# Side-chain replacements in a minibinder against an HTH hxlR-type domain-containing protein

The target was an HTH hxlR-type domain-containing protein.

Target sequence: MQRKTFADAECPIARSLERVGEWWSILIMRDALQGLRRFDEFSRSLDIAPNMLTRRLNALVEAGLLERQPYSQRPLRYQYVPTAKGEDFRVVLMAFVAWGNRHYAEEGQSVQLVERTSGRPVRSFMAALADGRTVPLEQCTVQAGPAASEEMRQRLAAMPERSELPAR

Starting binder sequence: SNSEEFEALVDEFGDAAMDMMAAIANAFLNPTEETERQAEEARAALTEAMSKLDSFVEENGGDDIEDDDEARSNYSGAKHLFALLT

Structure prediction before any mutation:
């Protein structure tokens, strides 16, 4: 059955995403990046059957997003810790929280992004450019990369250049 | 069967959730009226897919779902993911 997406199969967003059943990876990574480590912690948080949780944790270890580490020797017990690759997923989760809070938190914010040291809420995101400058994300855009197909180049060339709205 | 119908609804929810995540990412990285409209459309589809799951469970009783570990897990996961994306 064909999946509808914003872009065809060449889109990096579409290639980064998974079908049903892989969406558990998002929830487990959310919890791991919030500090959960042990199987029983994930099981309690997600109310997920043990055989399903085992499969998903093993898949995340195989993908290099989590690392299985012993934390006790007698008895031998393991925990699951985000790798450097797994820590990079934090920005994806931060984007979801920021989007939901901006558009859908009519009752108030149940979850906030905050600076670790001060507890001050995050208001907006900035992009750090290769030359060291920072710019607002709404001043950034996409373009065809060196590996883009002709179809992708034509699609991107037809897109609006920047946000049409004055503030974001 | 009820089991096959529930699995189809879970698949529909999963597809809508993937579309929603892609739409959010696209709107976040390239905020235009069109990308934001697409995100709103994806949210509406996800909301409808979640409502269908909730209605199925309510109409067919939780006993069948609670007795099937995979079905229970998928319903719980759908609720968690829906809360994350909306």

All structures and binding outcomes described here were computed, and none was measured experimentally.

## Helical contacts around target Met52, Phe96 and Trp99

Candidate 1 changed binder arginine 43 to tyrosine and serine 73 to glutamine, and was a far poorer predicted binder than the starting design. Binder Arg43 had rested against target Tyr104, while Ser73 had fitted against target Ile48 and Met52 and hydrogen-bonded to the Ala49 backbone. A longer glutamine may not have fitted there, but the complex could not be modelled reliably and neither replacement was tested alone. Both were discarded.

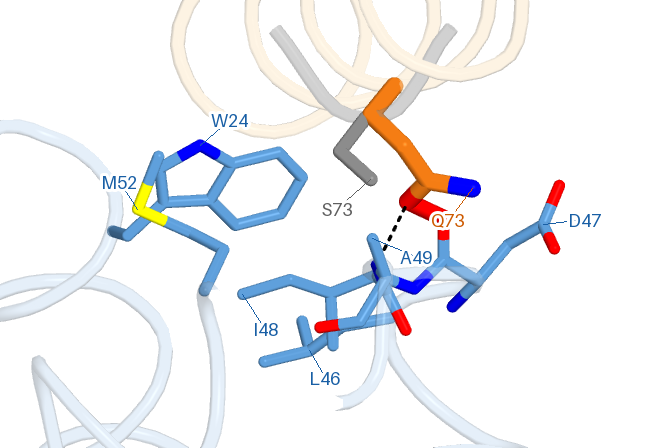
Binder serine 73 to glutamine is shown near target Ile48, Ala49 and Met52, with the old side chain gray, the new one orange and target residues blue. These views use one predicted model apiece and draw its polar contacts as dashes; the text follows the consensus of the predictions, so the two can differ.

Candidate 2 changed binder alanine 25 to leucine and leucine 84 to phenylalanine, giving a better predicted binder. On helix 1, Ala25 had contacted only target Ile13, whereas leucine also reached Val92 and Phe96. On helix 4, Phe84 kept the contact with target Phe96 and added Ile26, Arg30 and Leu93. The larger side chains probably filled this mostly nonpolar surface more completely, although their contributions could not be separated. This became the best design so far.

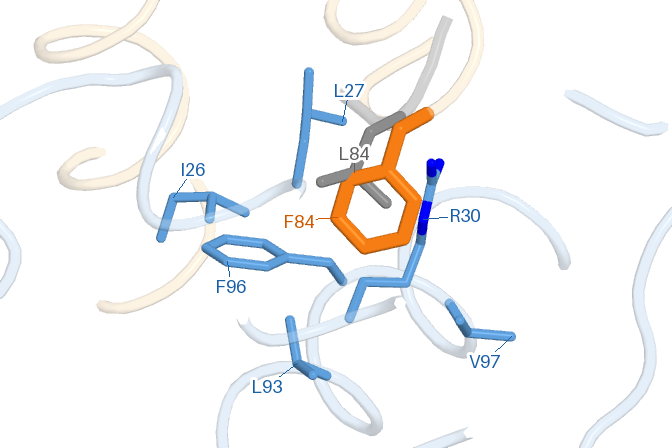
Binder leucine 84 to phenylalanine is shown with target Ile26, Arg30, Leu93 and Phe96.

Candidate 3, binder alanine 39 to lysine, was a poorer predicted binder than the best design so far and was dropped. Either residue at this helix 2 position lay against target Trp99, and binder Phe84 gained a contact with target Val97, so no lost contact explained the result. A long, charged side chain may have suited the indole ring less well than a compact methyl group.

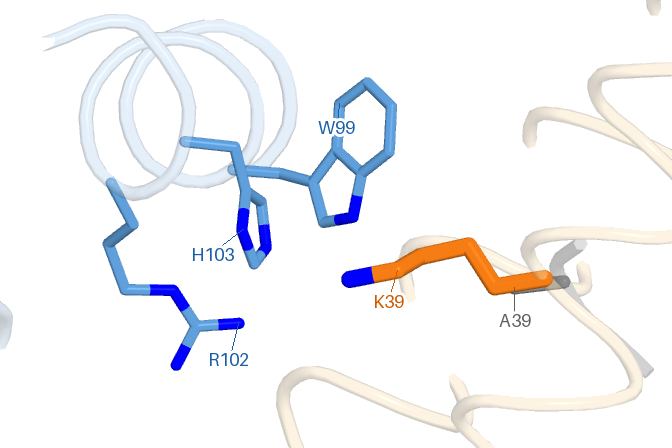
Binder alanine 39 to lysine is shown with target Trp99, Arg102 and His103.

Candidate 4 combined binder phenylalanine 28 to leucine, glutamate 36 to alanine and glutamate 70 to aspartate, and predicted binding was about the same. Leu28 met target Trp99 in place of Ala95, Phe125 and Leu137. The salt bridges from binder Glu36 to target Arg168 and from binder Glu70 to target Arg55 disappeared. New contacts, including binder Leu29 with target Ile13 and binder Asn74 with target Met52, may have compensated. The replacements were not kept.

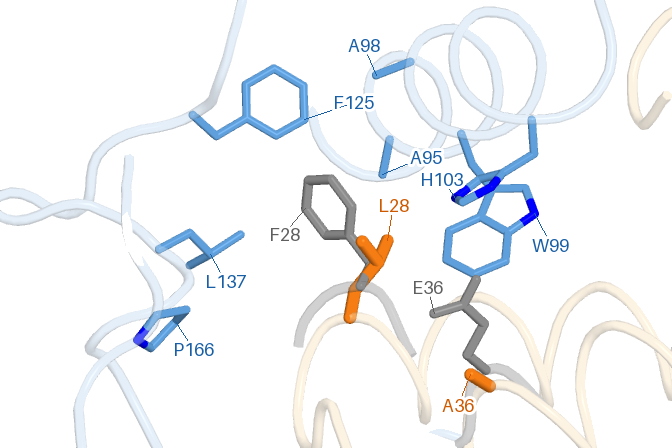
Binder phenylalanine 28 to leucine and glutamate 36 to alanine are shown with target Ala95, Trp99, Phe125 and Leu137.

## Binder helix 2 and the surrounding nonpolar contacts

Candidate 5, with binder leucine 29 to valine and glutamate 40 to aspartate, was a comparable predicted binder and was not adopted. Both leucine and valine only grazed target Ile13 and Cys140. The shorter Asp40 lost the hydrogen bond that Glu40 had made to target Tyr104, suggesting that this bond contributed little.

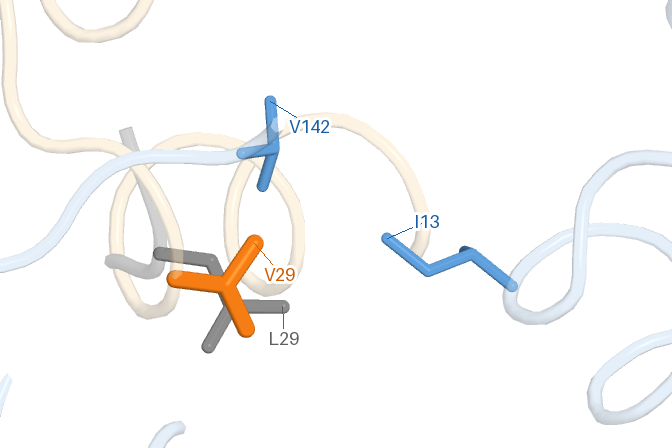
Binder leucine 29 to valine is shown with target Ile13 and Val142.

In candidate 6, binder alanine 39 to glycine and leucine 85 to lysine produced a much poorer predicted binder, which was rejected. Ala39 had touched target Trp99 and Leu85 target Phe96, but no dependable bound structure emerged for the variant. Glycine removes the methyl group and tends to destabilize helices, while lysine would bring a charge to a nonpolar contact. Either could have been responsible.

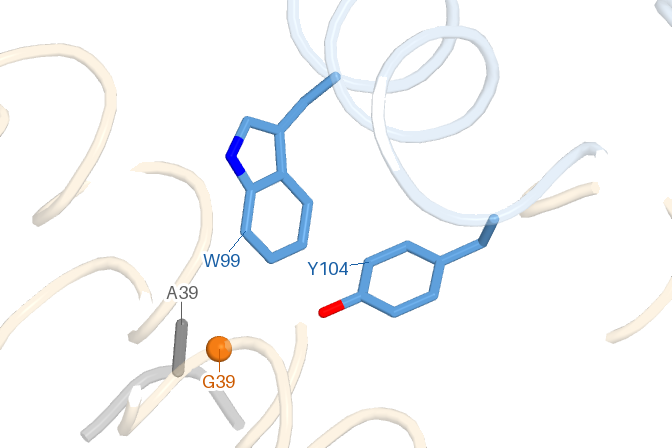
Binder alanine 39 to glycine is shown with target Trp99 and Tyr104.

Candidate 7 changed binder aspartate 15 to alanine, leucine 25 to phenylalanine and alanine 39 to valine. It was a far poorer predicted binder and was set aside. Position 15 lost only a marginal contact with target Gln2, Phe25 still met target Ile13, Val92 and Phe96, and Val39 still met target Trp99. The contacts therefore offered little explanation. Crowding by the larger side chains, or valine's weaker preference for helices, may have contributed.

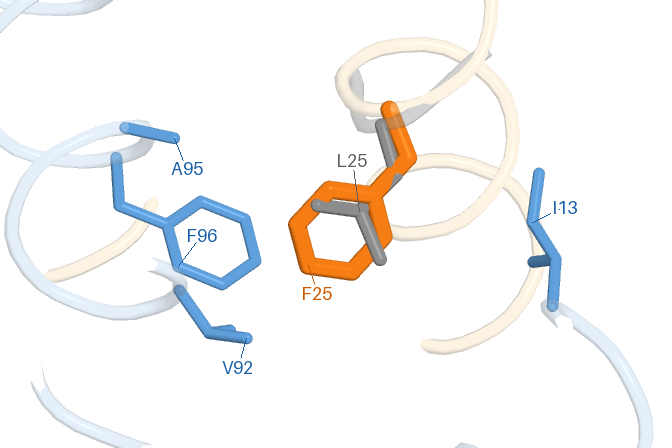
Binder leucine 25 to phenylalanine is shown with target Ile13, Val92, Ala95 and Phe96.

Candidate 8 carried binder glutamate 40 to aspartate alone and left predicted binding essentially unchanged. The hydrogen bond to target Tyr104 again gave way to a glancing contact, while binder Met20 came against that tyrosine and binder Met18 against target Gly21. The bond appeared dispensable, and candidate 2 remained the best design so far.

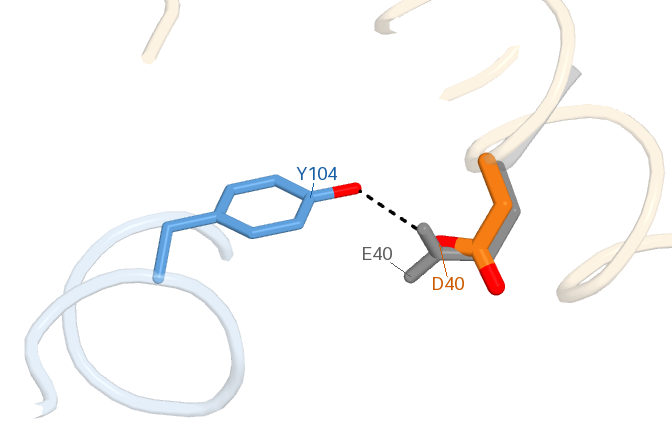
Binder glutamate 40 to aspartate is shown beside target Tyr104.

## The surface around target Leu17 and Trp23

Candidate 9 combined binder alanine 39 to valine, arginine 72 to glutamine and leucine 81 to proline, and was a much poorer predicted binder. It could not be placed reliably on the target and was discarded. Arg72 had made no persistent target contact, but Leu81 had lain against target Trp23 and Leu27. Proline lacks the backbone amide hydrogen used in helical hydrogen bonding and may have distorted helix 4. Valine beside target Trp99 could also have been costly.

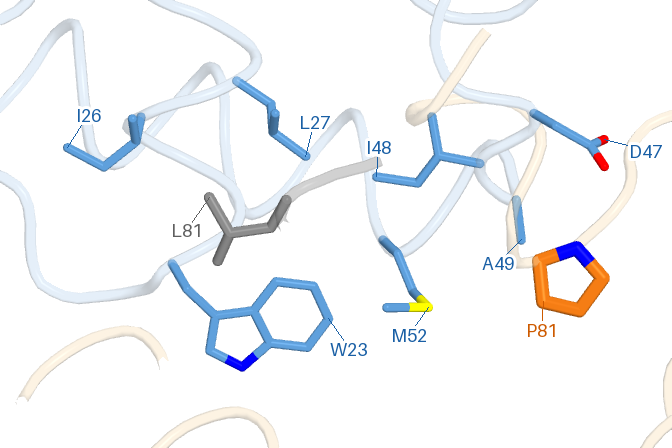
Binder leucine 81 to proline is shown with target Trp23, Ile26 and Leu27, with the variant superimposed on the earlier design's pose.

Candidate 10 combined binder alanine 16 to arginine, methionine 21 to alanine and glutamate 40 to aspartate, and was a better predicted binder. Position 16 had no stable target contact before or after. Ala21 retained target Leu17 and Phe96 but no longer reached Ile26. Here Asp40 preserved the hydrogen bond to target Tyr104, and binder Glu36 gained a contact with target Trp99. A smaller residue at position 21 may have let helix 1 settle more comfortably, although that replacement was not isolated. All three were carried forward.

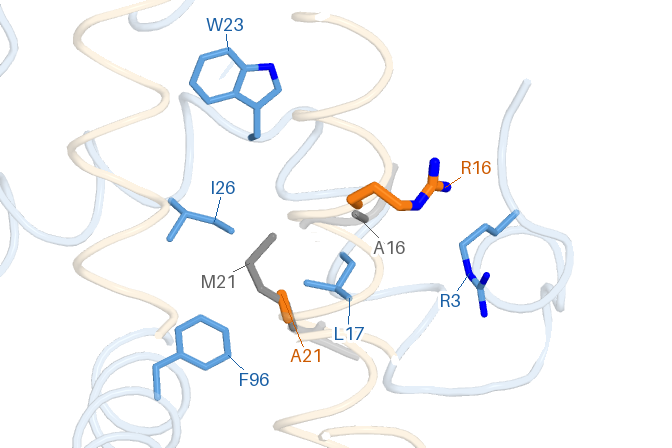
Binder methionine 21 to alanine and alanine 16 to arginine are shown with target Arg3, Leu17, Ile26 and Phe96.

Candidate 11 changed binder aspartate 15 to asparagine, arginine 16 to methionine and alanine 21 to leucine, yielding a poorer predicted binder than the best design so far. Positions 15 and 16 remained without lasting target contacts. Leu21 regained target Ile26, but binder Phe84 lost target Phe96. Bulk at position 21 may thus have interfered with neighbouring packing, consistent with candidate 10. None of the replacements was retained.

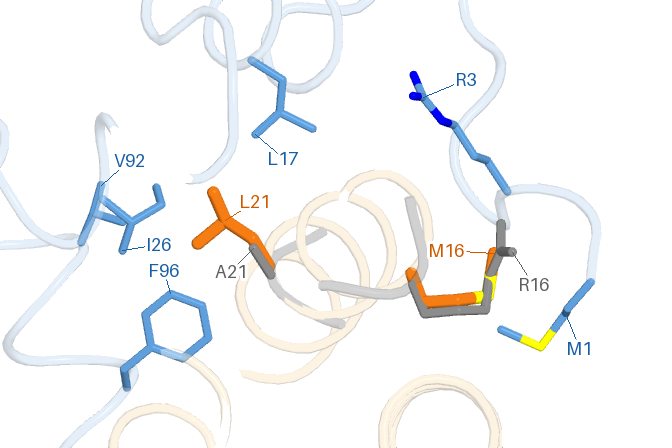
Binder alanine 21 to leucine and arginine 16 to methionine are shown with target Arg3, Leu17, Ile26 and Phe96.

With binder phenylalanine 13 to leucine, methionine 20 to glutamine and leucine 81 to phenylalanine, candidate 12 was a far poorer predicted binder and was dropped. Position 13 lost its contact with target Trp23, and binder Met18 lost both target Leu17 and Trp23. Position 20 remained peripheral, and Phe81 kept leucine's target partners, Trp23, Ile26 and Leu27. Disturbed packing around the tryptophan was a plausible cause, despite its new contact with binder Val10, but no single replacement could be blamed.

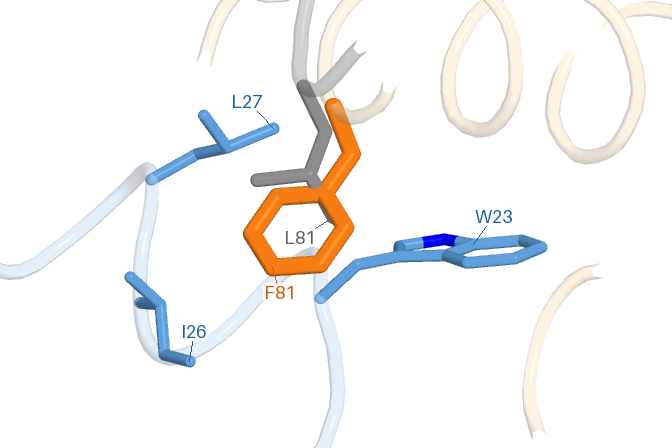
Binder leucine 81 to phenylalanine is shown with target Trp23, Ile26 and Leu27.

Candidate 13 changed binder phenylalanine 13 to asparagine and alanine 22 to threonine. The result was a poorer predicted binder, and it was not kept. Position 13 again lost target Trp23, while position 22 only skimmed the target with either residue. Binder Asn74 also lost its hydrogen bond to target Trp24, and binder Leu81 its contact with target Ile26. Together with candidate 12, this suggested that an aromatic ring at position 13 helped to cover target Trp23.

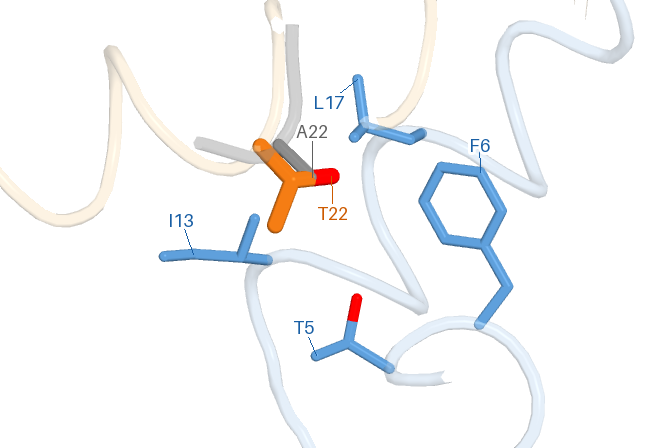
Binder alanine 22 to threonine is shown with target Phe6, Ile13 and Leu17.

## Contacts at target Leu46 and Tyr104

Candidate 14, binder histidine 80 to glutamine, was a better predicted binder and became the best design so far. On helix 4, Gln80 preserved the packing against target Leu27 and Leu46 and added a hydrogen bond to the Leu46 backbone. Its flexible amide probably reached that backbone more readily than the histidine ring. Elsewhere, binder Asn30 gained a hydrogen bond to target Thr141, while binder Glu36 lost its contacts with target Trp99 and Arg168.

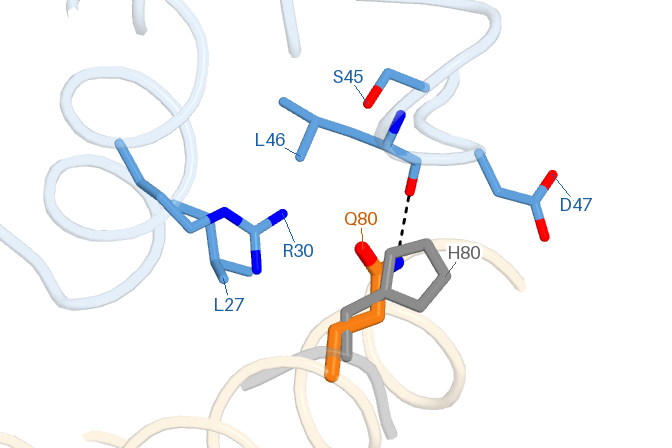
Binder histidine 80 to glutamine is shown with target Leu27, Ser45 and Leu46.

Candidate 15, binder arginine 43 to methionine, was a similar predicted binder and was not adopted. Methionine lay against target Tyr104 as arginine had, and binder Met20 also came into contact with that ring. The contact therefore seemed to need no positive charge.

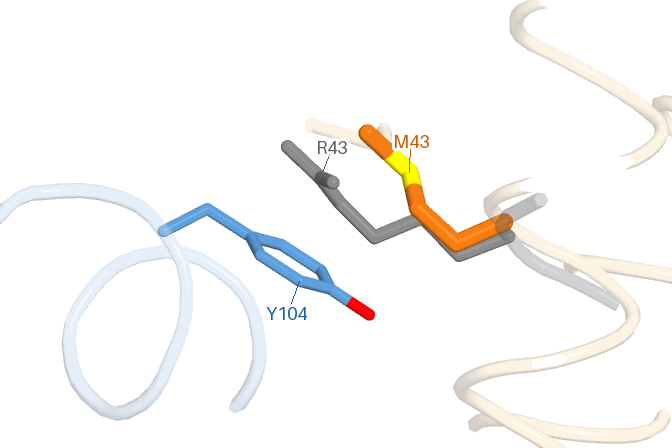
Binder arginine 43 to methionine is shown beside target Tyr104.

In candidate 16, binder arginine 43 to phenylalanine made no appreciable difference to predicted binding and was not kept. Phe43 maintained the contact with target Tyr104, again joined by binder Met20. This tolerance of an aromatic ring pointed to position 73 as the likelier problem in candidate 1, although both the side chain and the surrounding design differed.

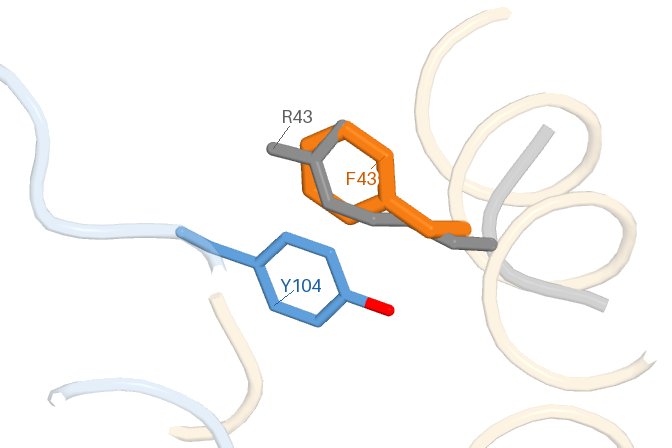
Binder arginine 43 to phenylalanine is shown beside target Tyr104.

## The whole interface

Candidate 14 was the best design overall and a far better predicted binder than the start, with a confidently modelled interface. It carried alanine 16 to arginine, methionine 21 to alanine, alanine 25 to leucine, glutamate 40 to aspartate, histidine 80 to glutamine and leucine 84 to phenylalanine.

Final binder sequence: SNSEEFEALVDEFGDRAMDMAAAILNAFLNPTEETERQADEARAALTEAMSKLDSFVEENGGDDIEDDDEARSNYSGAKQLFAFLT

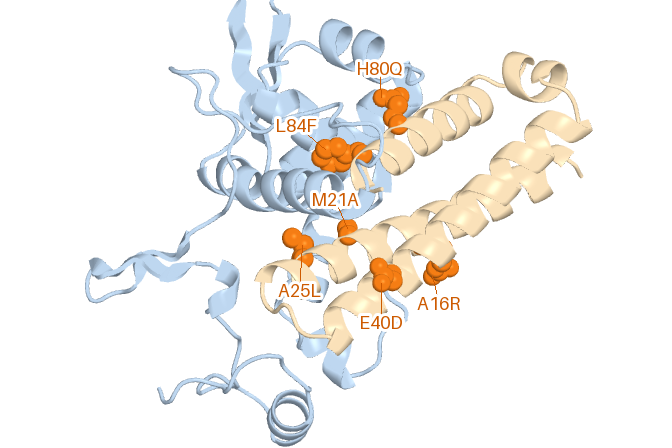
The whole final complex is shown with the target pale blue, the binder pale orange and the side chains that differ from the start as orange spheres.

The predictions favored closely fitted nonpolar side chains on binder helices 1 and 4. Leu25 and Phe84, introduced together, covered the target surface around Val92, Leu93 and Phe96, supported by binder Ile24, Leu85 and a small Ala21. Binder Phe13, Met18 and Leu81 covered target Trp23. On helix 2, alanine was preferred at position 39 against target Trp99: every candidate that replaced it was a poorer predicted binder, although only lysine was tested alone.

Among polar contacts, the predictions favored binder Gln80 and, less certainly, Ser73, both hydrogen-bonded to the target backbone. Beside target Tyr104, binder position 40 accepted either acidic residue, and position 43 accepted arginine, methionine or phenylalanine. Binder Arg16 ended near the like charge of target Arg3 and was never shown to help by itself.

The replacements to avoid, inferred mostly from combined changes, were added bulk at binder positions 21 and 73, phenylalanine at 25 or 81, loss of the ring at 13, lysine at 39 or 85, glycine or valine at 39, and proline within helix 4.